# Design review of a minibinder against a bacterial DUF1697 domain-containing protein

This site on a bacterial DUF1697 domain-containing protein posed a mixed chemical problem. A binder had to cover nonpolar side chains, supply hydrogen-bond partners to a glycine-rich loop, and accommodate several positively charged arginines.

Target sequence: MALVVLLRGVNIGGHRTFRPSLLAEQLKRLGVVNIGAAGTFVVRKSVSRARLRAELVRRLPFDAEIFICRGREILDLLSENPFGRRQMPPDIVRFVSVLSHPPRLEPSLPISLPSSGRWLLRILGRKDRFVFGLYRRHLRVIGYLGTVDRLFGVTVTSRSWKTIAQIAGVVGDAKS

Starting binder sequence: HYTEEDVERRFAELMRAAGPMSPAGLLGHFGVDAKGMSDDEVEASMKRVRAQIRREAREELAQ

Co-folded model of the target and the binder:
Amino acid sequence: MALVVLLRGVNIGGHRTFRPSLLAEQLKRLGVVNIGAAGTFVVRKSVSRARLRAELVRRLPFDAEIFICRGREILDLLSENPFGRRQMPPDIVRFVSVLSHPPRLEPSLPISLPSSGRWLLRILGRKDRFVFGLYRRHLRVIGYLGTVDRLFGVTVTSRSWKTIAQIAGVVGDAKS
Amino acid sequence: HYTEEDVERRFAELMRAAGPMSPAGLLGHFGVDAKGMSDDEVEASMKRVRAQIRREAREELAQ
Repeated sequence: MALVVLLRGVNIGGHRTFRPSLLAEQLKRLGVVNIGAAGTFVVRKSVSRARLRAELVRRLPFDAEIFICRGREILDLLSENPFGRRQMPPDIVRFVSVLSHPPRLEPSLPISLPSSGRWLLRILGRKDRFVFGLYRRHLRVIGYLGTVDRLFGVTVTSRSWKTIAQIAGVVGDAKS
Repeated sequence: HYTEEDVERRFAELMRAAGPMSPAGLLGHFGVDAKGMSDDEVEASMKRVRAQIRREAREELAQ
């Protein structure tokens, strides 16, 4: 049964950097697939979350915030499709945020940021540890994405719906 | 008036705010498709994006 690793804040600012292809090679025995440029890996061989976390901690050159999901959770998320059949303008990105822990805060959803005028980021809903929303491709969105950590009282790591589909494809192939 | 220290402080704030994003997500935000890129190509693209973010920070501070 596959596990999915999502690393938060890696290779972004120029300080917390590592080579994802090298990490995948170092963990080759676990059947690791690098989901390129996403700080995201699918672990195809059976391994406990605790052992996988220990292997990652040992090999990463800095203290990384490591999120681990079951591959089944990602398959179920994609199948349920919380965005429905909507067509999105090309400047809107569908995204999923993964909570690090059960939420400490449960704000009323949806939330638009900014709260008045033309929104740049909108949180639509939450199912279990997954929060889903939309953002526009705009420089000011970066600041609003940073506020998502505070909305639920726990840190998050976010991926585009396109990346979720890529993860699901790799998980589904391993399962067959 | 602003200094280069002010620009770097603002840049650091933006990079902390980008913490939830992946590199692919940030590149996509600037219109760069990371599909098929090597580790080195991703980092080269990220350097250009960071420079653009610094440029925007300077423009913001100049107002």

The 63-residue binder had three helices and served as the first lead. All structures and binding outcomes described here were computed, and none was measured.

Candidate 1. Changing alanine 17 to tyrosine left the modelled interaction about the same. In the binder's first helix, the ring kept alanine's contacts with target Ile142 and the Gly146 backbone and added packing against Gly143 and Gly146. The extra bulk was tolerated but not adopted.

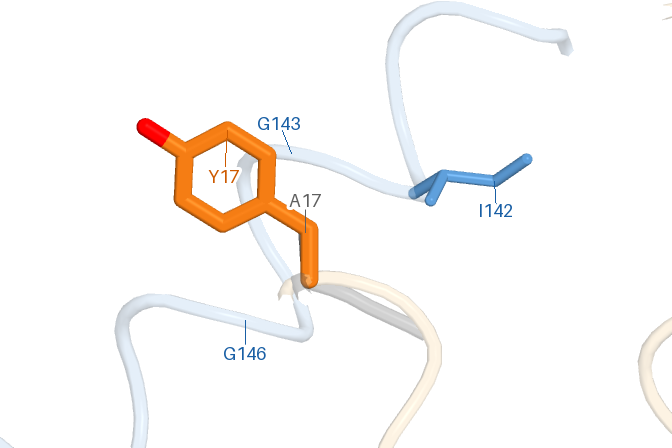
Alanine 17 to tyrosine beside target Ile142, Gly143 and Gly146, with the old side chain gray, the new one orange and target residues blue. The close-ups each come from a single predicted structure, whose polar contacts are dashed; a bond that most other predictions lack is treated as absent in the text.

Candidate 2. With alanine 17 to glutamine and arginine 50 to leucine, the modelled interaction became much weaker. Binder Arg50, in the third helix, had hydrogen-bonded to the backbone of target Ile12 and rested against Gly13. Leucine's side chain could not supply that bond, but the candidate could not be placed reliably, leaving each edit's share uncertain.

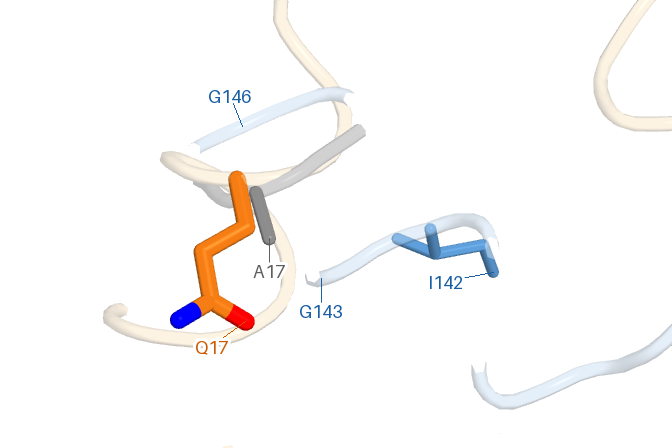
Alanine 17 to glutamine, with target Ile142, Gly143 and Gly146.

Candidate 3. Aspartate 39 to tyrosine greatly weakened the modelled interaction. From the third helix, aspartate had lain against target Arg19 and hydrogen-bonded to the backbone and side chain of Ser21. No dependable bound arrangement emerged, suggesting that a bulky ring could not replace this compact hydrogen-bond acceptor.

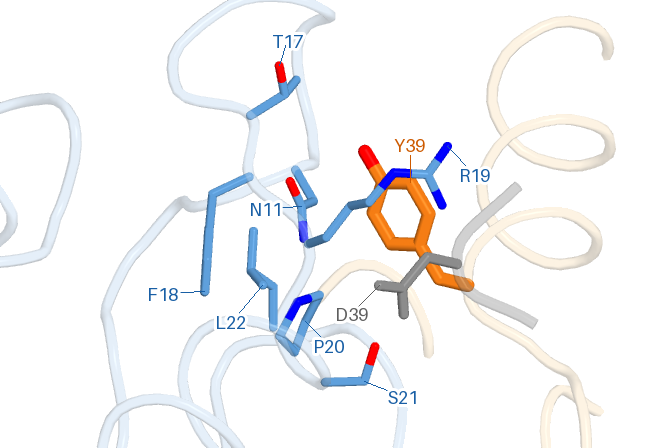
Aspartate 39 to tyrosine, near target Asn11, Arg19, Pro20 and Ser21.

Candidate 4. Methionine 21 to asparagine, together with aspartate 39 to isoleucine, made the modelled interaction far weaker. The edits replaced a loop methionine that had touched target Leu145 and the carboxylate bonded to target Ser21. Either loss could have mattered, and the new binding geometry was uncertain.

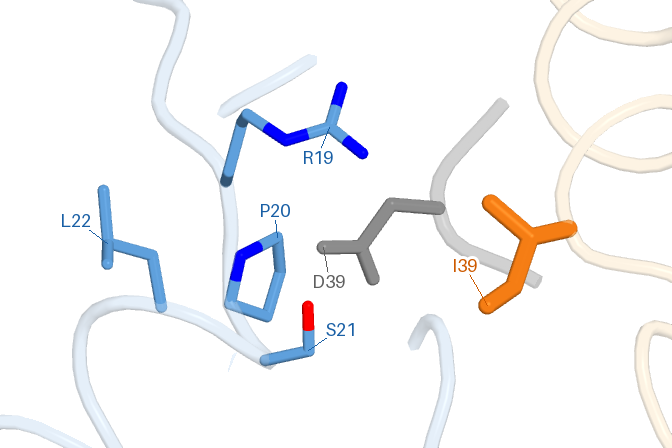
Aspartate 39 to isoleucine, overlaid on the earlier design's pose beside target Arg19 and Ser21.

Candidate 5. Glycine 19 to glutamine strengthened the modelled interaction, and this candidate became the current lead. Near the end of the first helix, glutamine kept the backbone hydrogen bond to target Gly9 and also packed against that residue. Binder Phe30 now reached target Ile142, so the benefit may have come from a closer fit at both places.

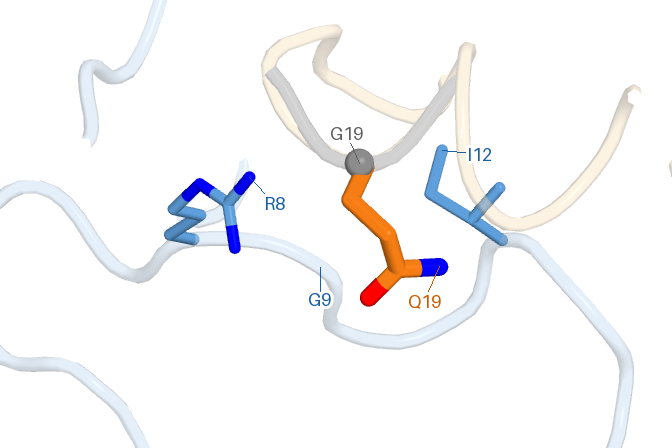
Glycine 19 to glutamine, with target Arg8, Gly9 and Ile12.

Candidate 6. After proline 23 to alanine, the modelled interaction was weaker. At the start of the second helix, proline had nestled among target Asn11, Ile12, Ala37 and Ala38, whereas alanine reached only Asn11. The ring probably provided both packing surface and rigidity.

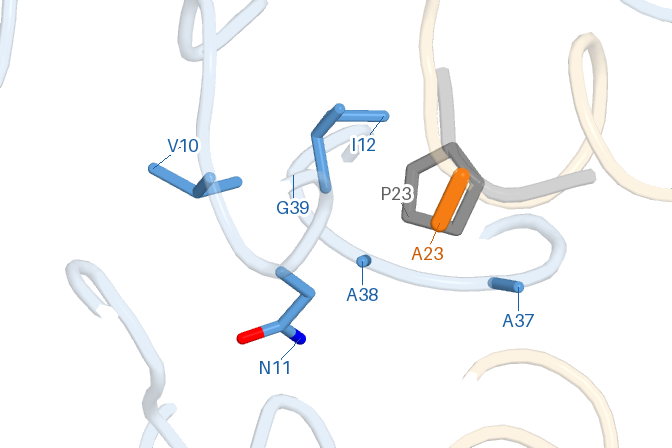
Proline 23 to alanine, among target Asn11, Ile12, Ala37 and Ala38.

Candidate 7. Arginine 50 to serine gave a weaker modelled interaction. Serine made no consistent target contact, giving up the bond to the target's Ile12 backbone and the packing against Gly13. Although contacts appeared elsewhere, reaching this loop seemed to require a long hydrogen-bond donor.

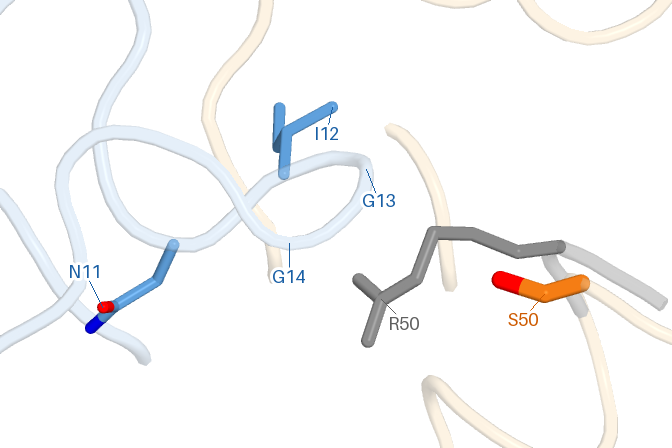
Arginine 50 to serine, beside target Asn11, Ile12, Gly13 and Gly14.

Candidate 8. Changing aspartate 39 to methionine left the modelled interaction much weaker. Methionine lay against target Asn11, Arg19 and Ala37, but the hydrogen bonds to Ser21 were gone. Nonpolar packing was apparently a poor substitute at this polar patch.

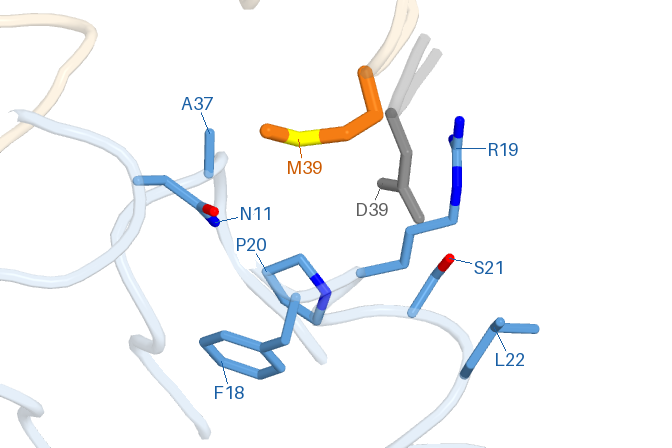
Aspartate 39 to methionine, with target Asn11, Arg19, Ser21 and Ala37.

Candidate 9. Proline 20 to serine and glycine 25 to phenylalanine made the modelled interaction stronger, and both entered the current lead. Serine kept the backbone bond to target Ser158 but lost proline's contacts with Val156 and Thr157. In the second helix, glycine had only grazed target Tyr135, while phenylalanine packed against Phe95, Tyr135, Leu145 and the strand from Ser158 to Ser160. Filling this partly aromatic space was the likelier benefit, though neither edit was tested alone.

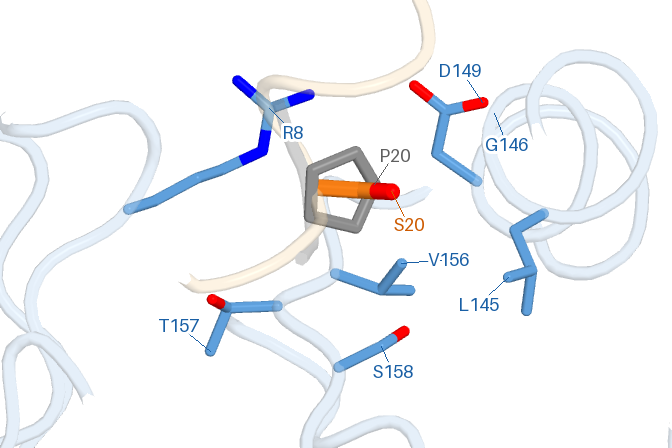
Proline 20 to serine, near target Arg8, Val156, Thr157 and Ser158.

Candidate 10. Pairing glutamine 19 to alanine with aspartate 39 to glutamate weakened the modelled interaction. Alanine kept the backbone bond to target Gly9 but lost the packing there. Glutamate preserved aspartate's salt bridge to target Arg19 and its bonds to Ser21. The lost packing or a strained fit of the longer acid could have been responsible.

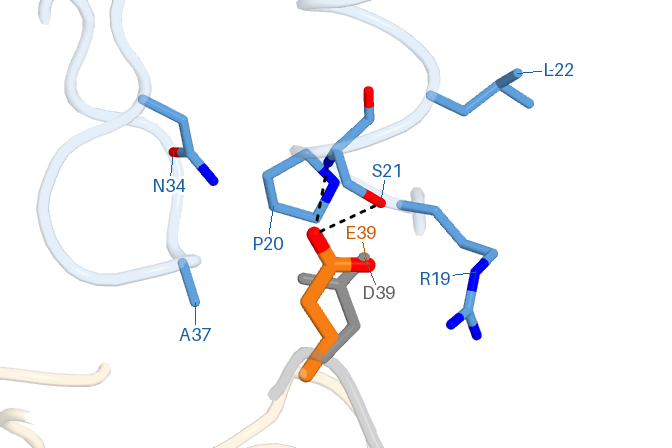
Aspartate 39 to glutamate, beside target Arg19, Pro20 and Ser21.

Candidate 11. Methionine 15 to isoleucine made little difference to the modelled interaction, and the current lead stood. Methionine, in the first helix, had packed against target Ile12, which isoleucine merely brushed. A new salt bridge between binder Glu60 and target Arg140 may have compensated.

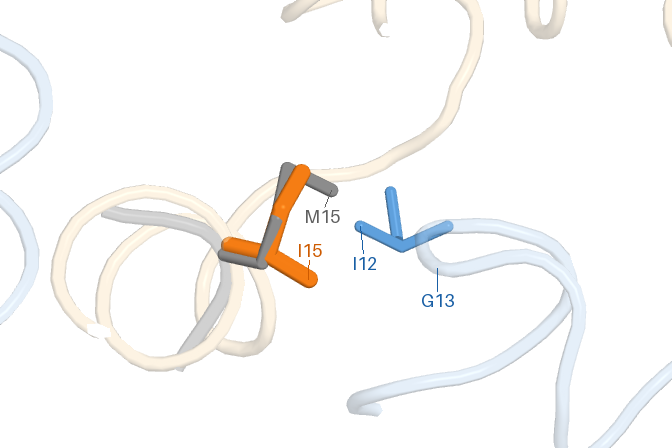
Methionine 15 to isoleucine, with target Ile12 and Gly13.

Candidate 12. With serine 20 to aspartate, the modelled interaction was essentially unchanged, so serine stayed. Aspartate kept the backbone bond to target Ser158, restored contacts with Val156 and Thr157, and formed a salt bridge with Arg8. It also sat near target Asp149, where repulsion may have cancelled those gains.

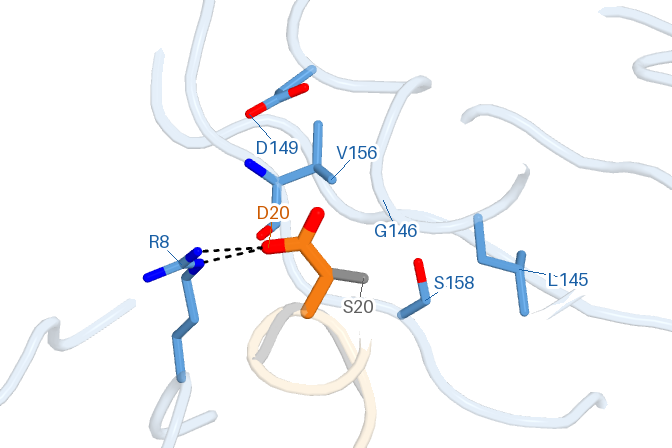
Serine 20 to aspartate, among target Arg8, Asp149, Val156 and Ser158.

Candidate 13. Alanine 17 to asparagine plus isoleucine 53 to phenylalanine held the modelled interaction roughly level, and neither was kept. Asparagine added packing against target Gly146, while binder position 53, in the third helix, traded target Ile142 for Leu139. With other contacts both gained and lost, the packing seemed mainly to have been redistributed.

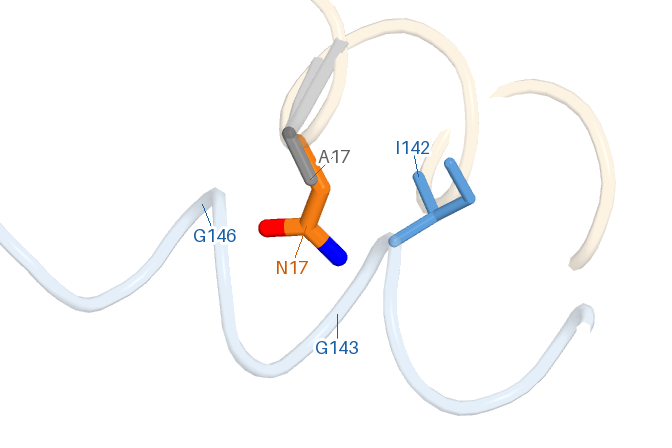
Alanine 17 to asparagine, beside target Ile142, Gly143 and Gly146.

Candidate 14. Leucine 14 to lysine and alanine 17 to arginine produced a weaker modelled interaction. Leucine, in the first helix, had covered target Leu139 and Ile142, but lysine scarcely reached Ile142. Arginine kept alanine's contact with target Gly143 and lost Ile142. Positive charges probably suited this nonpolar surface poorly, though their separate effects were unknown.

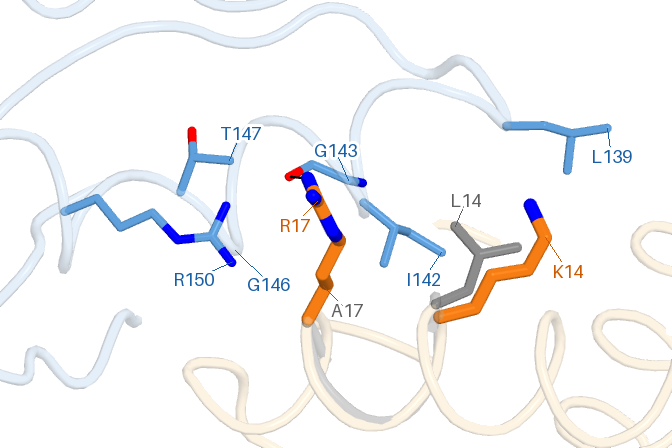
Alanine 17 to arginine and leucine 14 to lysine, with target Leu139, Ile142 and Gly143.

Candidate 15. Following alanine 24 to leucine and glutamate 56 to isoleucine, the modelled interaction got weaker. Alanine, in the second helix, had fitted against target Ala37 and Ala38 with a backbone bond to Ala37. Leucine lost that bond and made only glancing contacts. Binder position 56 still touched target Leu139, so crowding at position 24 was the more plausible cause.

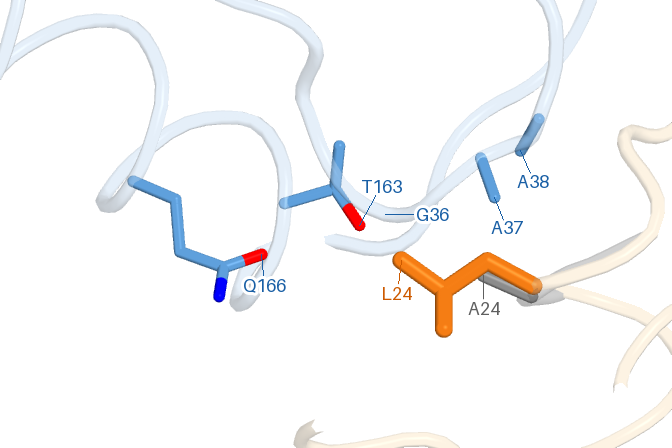
Alanine 24 to leucine, near target Ala37, Ala38, Thr163 and Gln166.

Candidate 16. Methionine 15 to arginine, combined with glutamate 60 to aspartate, weakened the modelled interaction. Arginine gave up the packing against target Ile12 and only skimmed Gly13 and His15. Near the end of the third helix, the shorter acid lost target Leu139 and hardly met Arg140. Either loss of packing may have contributed.

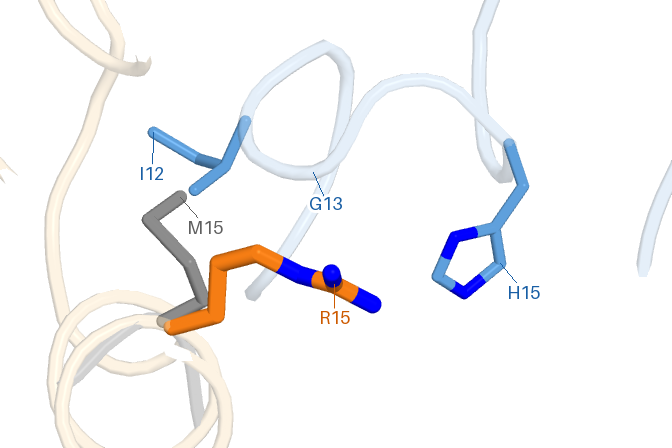
Methionine 15 to arginine, with target Ile12, Gly13 and His15.

Candidate 17. Arginine 10 to tyrosine and histidine 29 to isoleucine yielded a stronger modelled interaction, and both were kept. In the first helix, tyrosine settled against target Leu139, replacing an arginine that had grazed the like-charged target Arg140. In the second helix, isoleucine retained target Tyr135 and Val141 but shed histidine's other contacts, including hydrogen bonds with Arg137 and His138. Binder Glu60 gained a salt bridge to target Arg140. Better nonpolar matching and less repulsion were possible reasons, but neither edit was isolated.

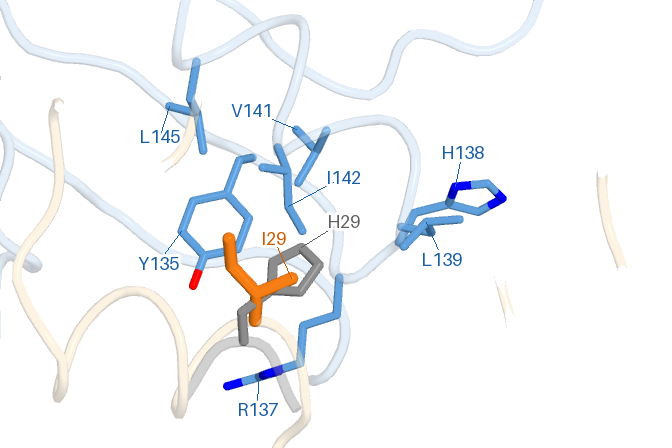
Histidine 29 to isoleucine, among target Tyr135, Arg137, His138 and Val141.

Candidate 17 was the best design overall, with a modelled interaction far stronger than the starting binder's. It carried arginine 10 to tyrosine, glycine 19 to glutamine, proline 20 to serine, glycine 25 to phenylalanine and histidine 29 to isoleucine.

Final binder sequence: HYTEEDVERYFAELMRAAQSMSPAFLLGIFGVDAKGMSDDEVEASMKRVRAQIRREAREELAQ

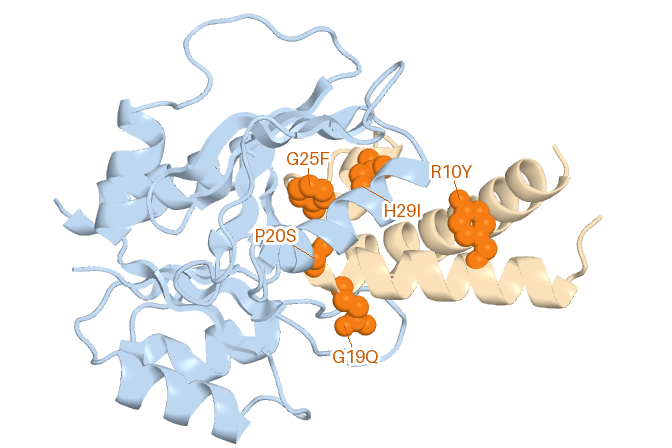
The final complex, with the target pale blue, the binder pale orange and side chains that differ from the start as orange spheres.

On the polar side of the site, the predictions favored binder Asp39 against target Arg19 and Ser21, with binder Gln19 and Arg50 along the glycine-rich loop. Near target Ala37, they favored a proline at binder position 23 and a small side chain at 24. On the nonpolar side, they favored an aromatic ring at binder position 25 beside target Phe95 and Tyr135, and hydrophobic or aromatic residues at 10, 14 and 29 over target Leu139, Val141 and Ile142, although that evidence came from paired edits.

The models tolerated isoleucine at binder position 15, tyrosine at 17 and aspartate at 20 without clear gain. Paired edits cautioned against positive charge at 14, 15 and 17 and against bulk at 24. Single edits argued against shortening binder Pro23 or Arg50, and the predictions most clearly disfavored replacing binder Asp39 with a bulky, uncharged side chain.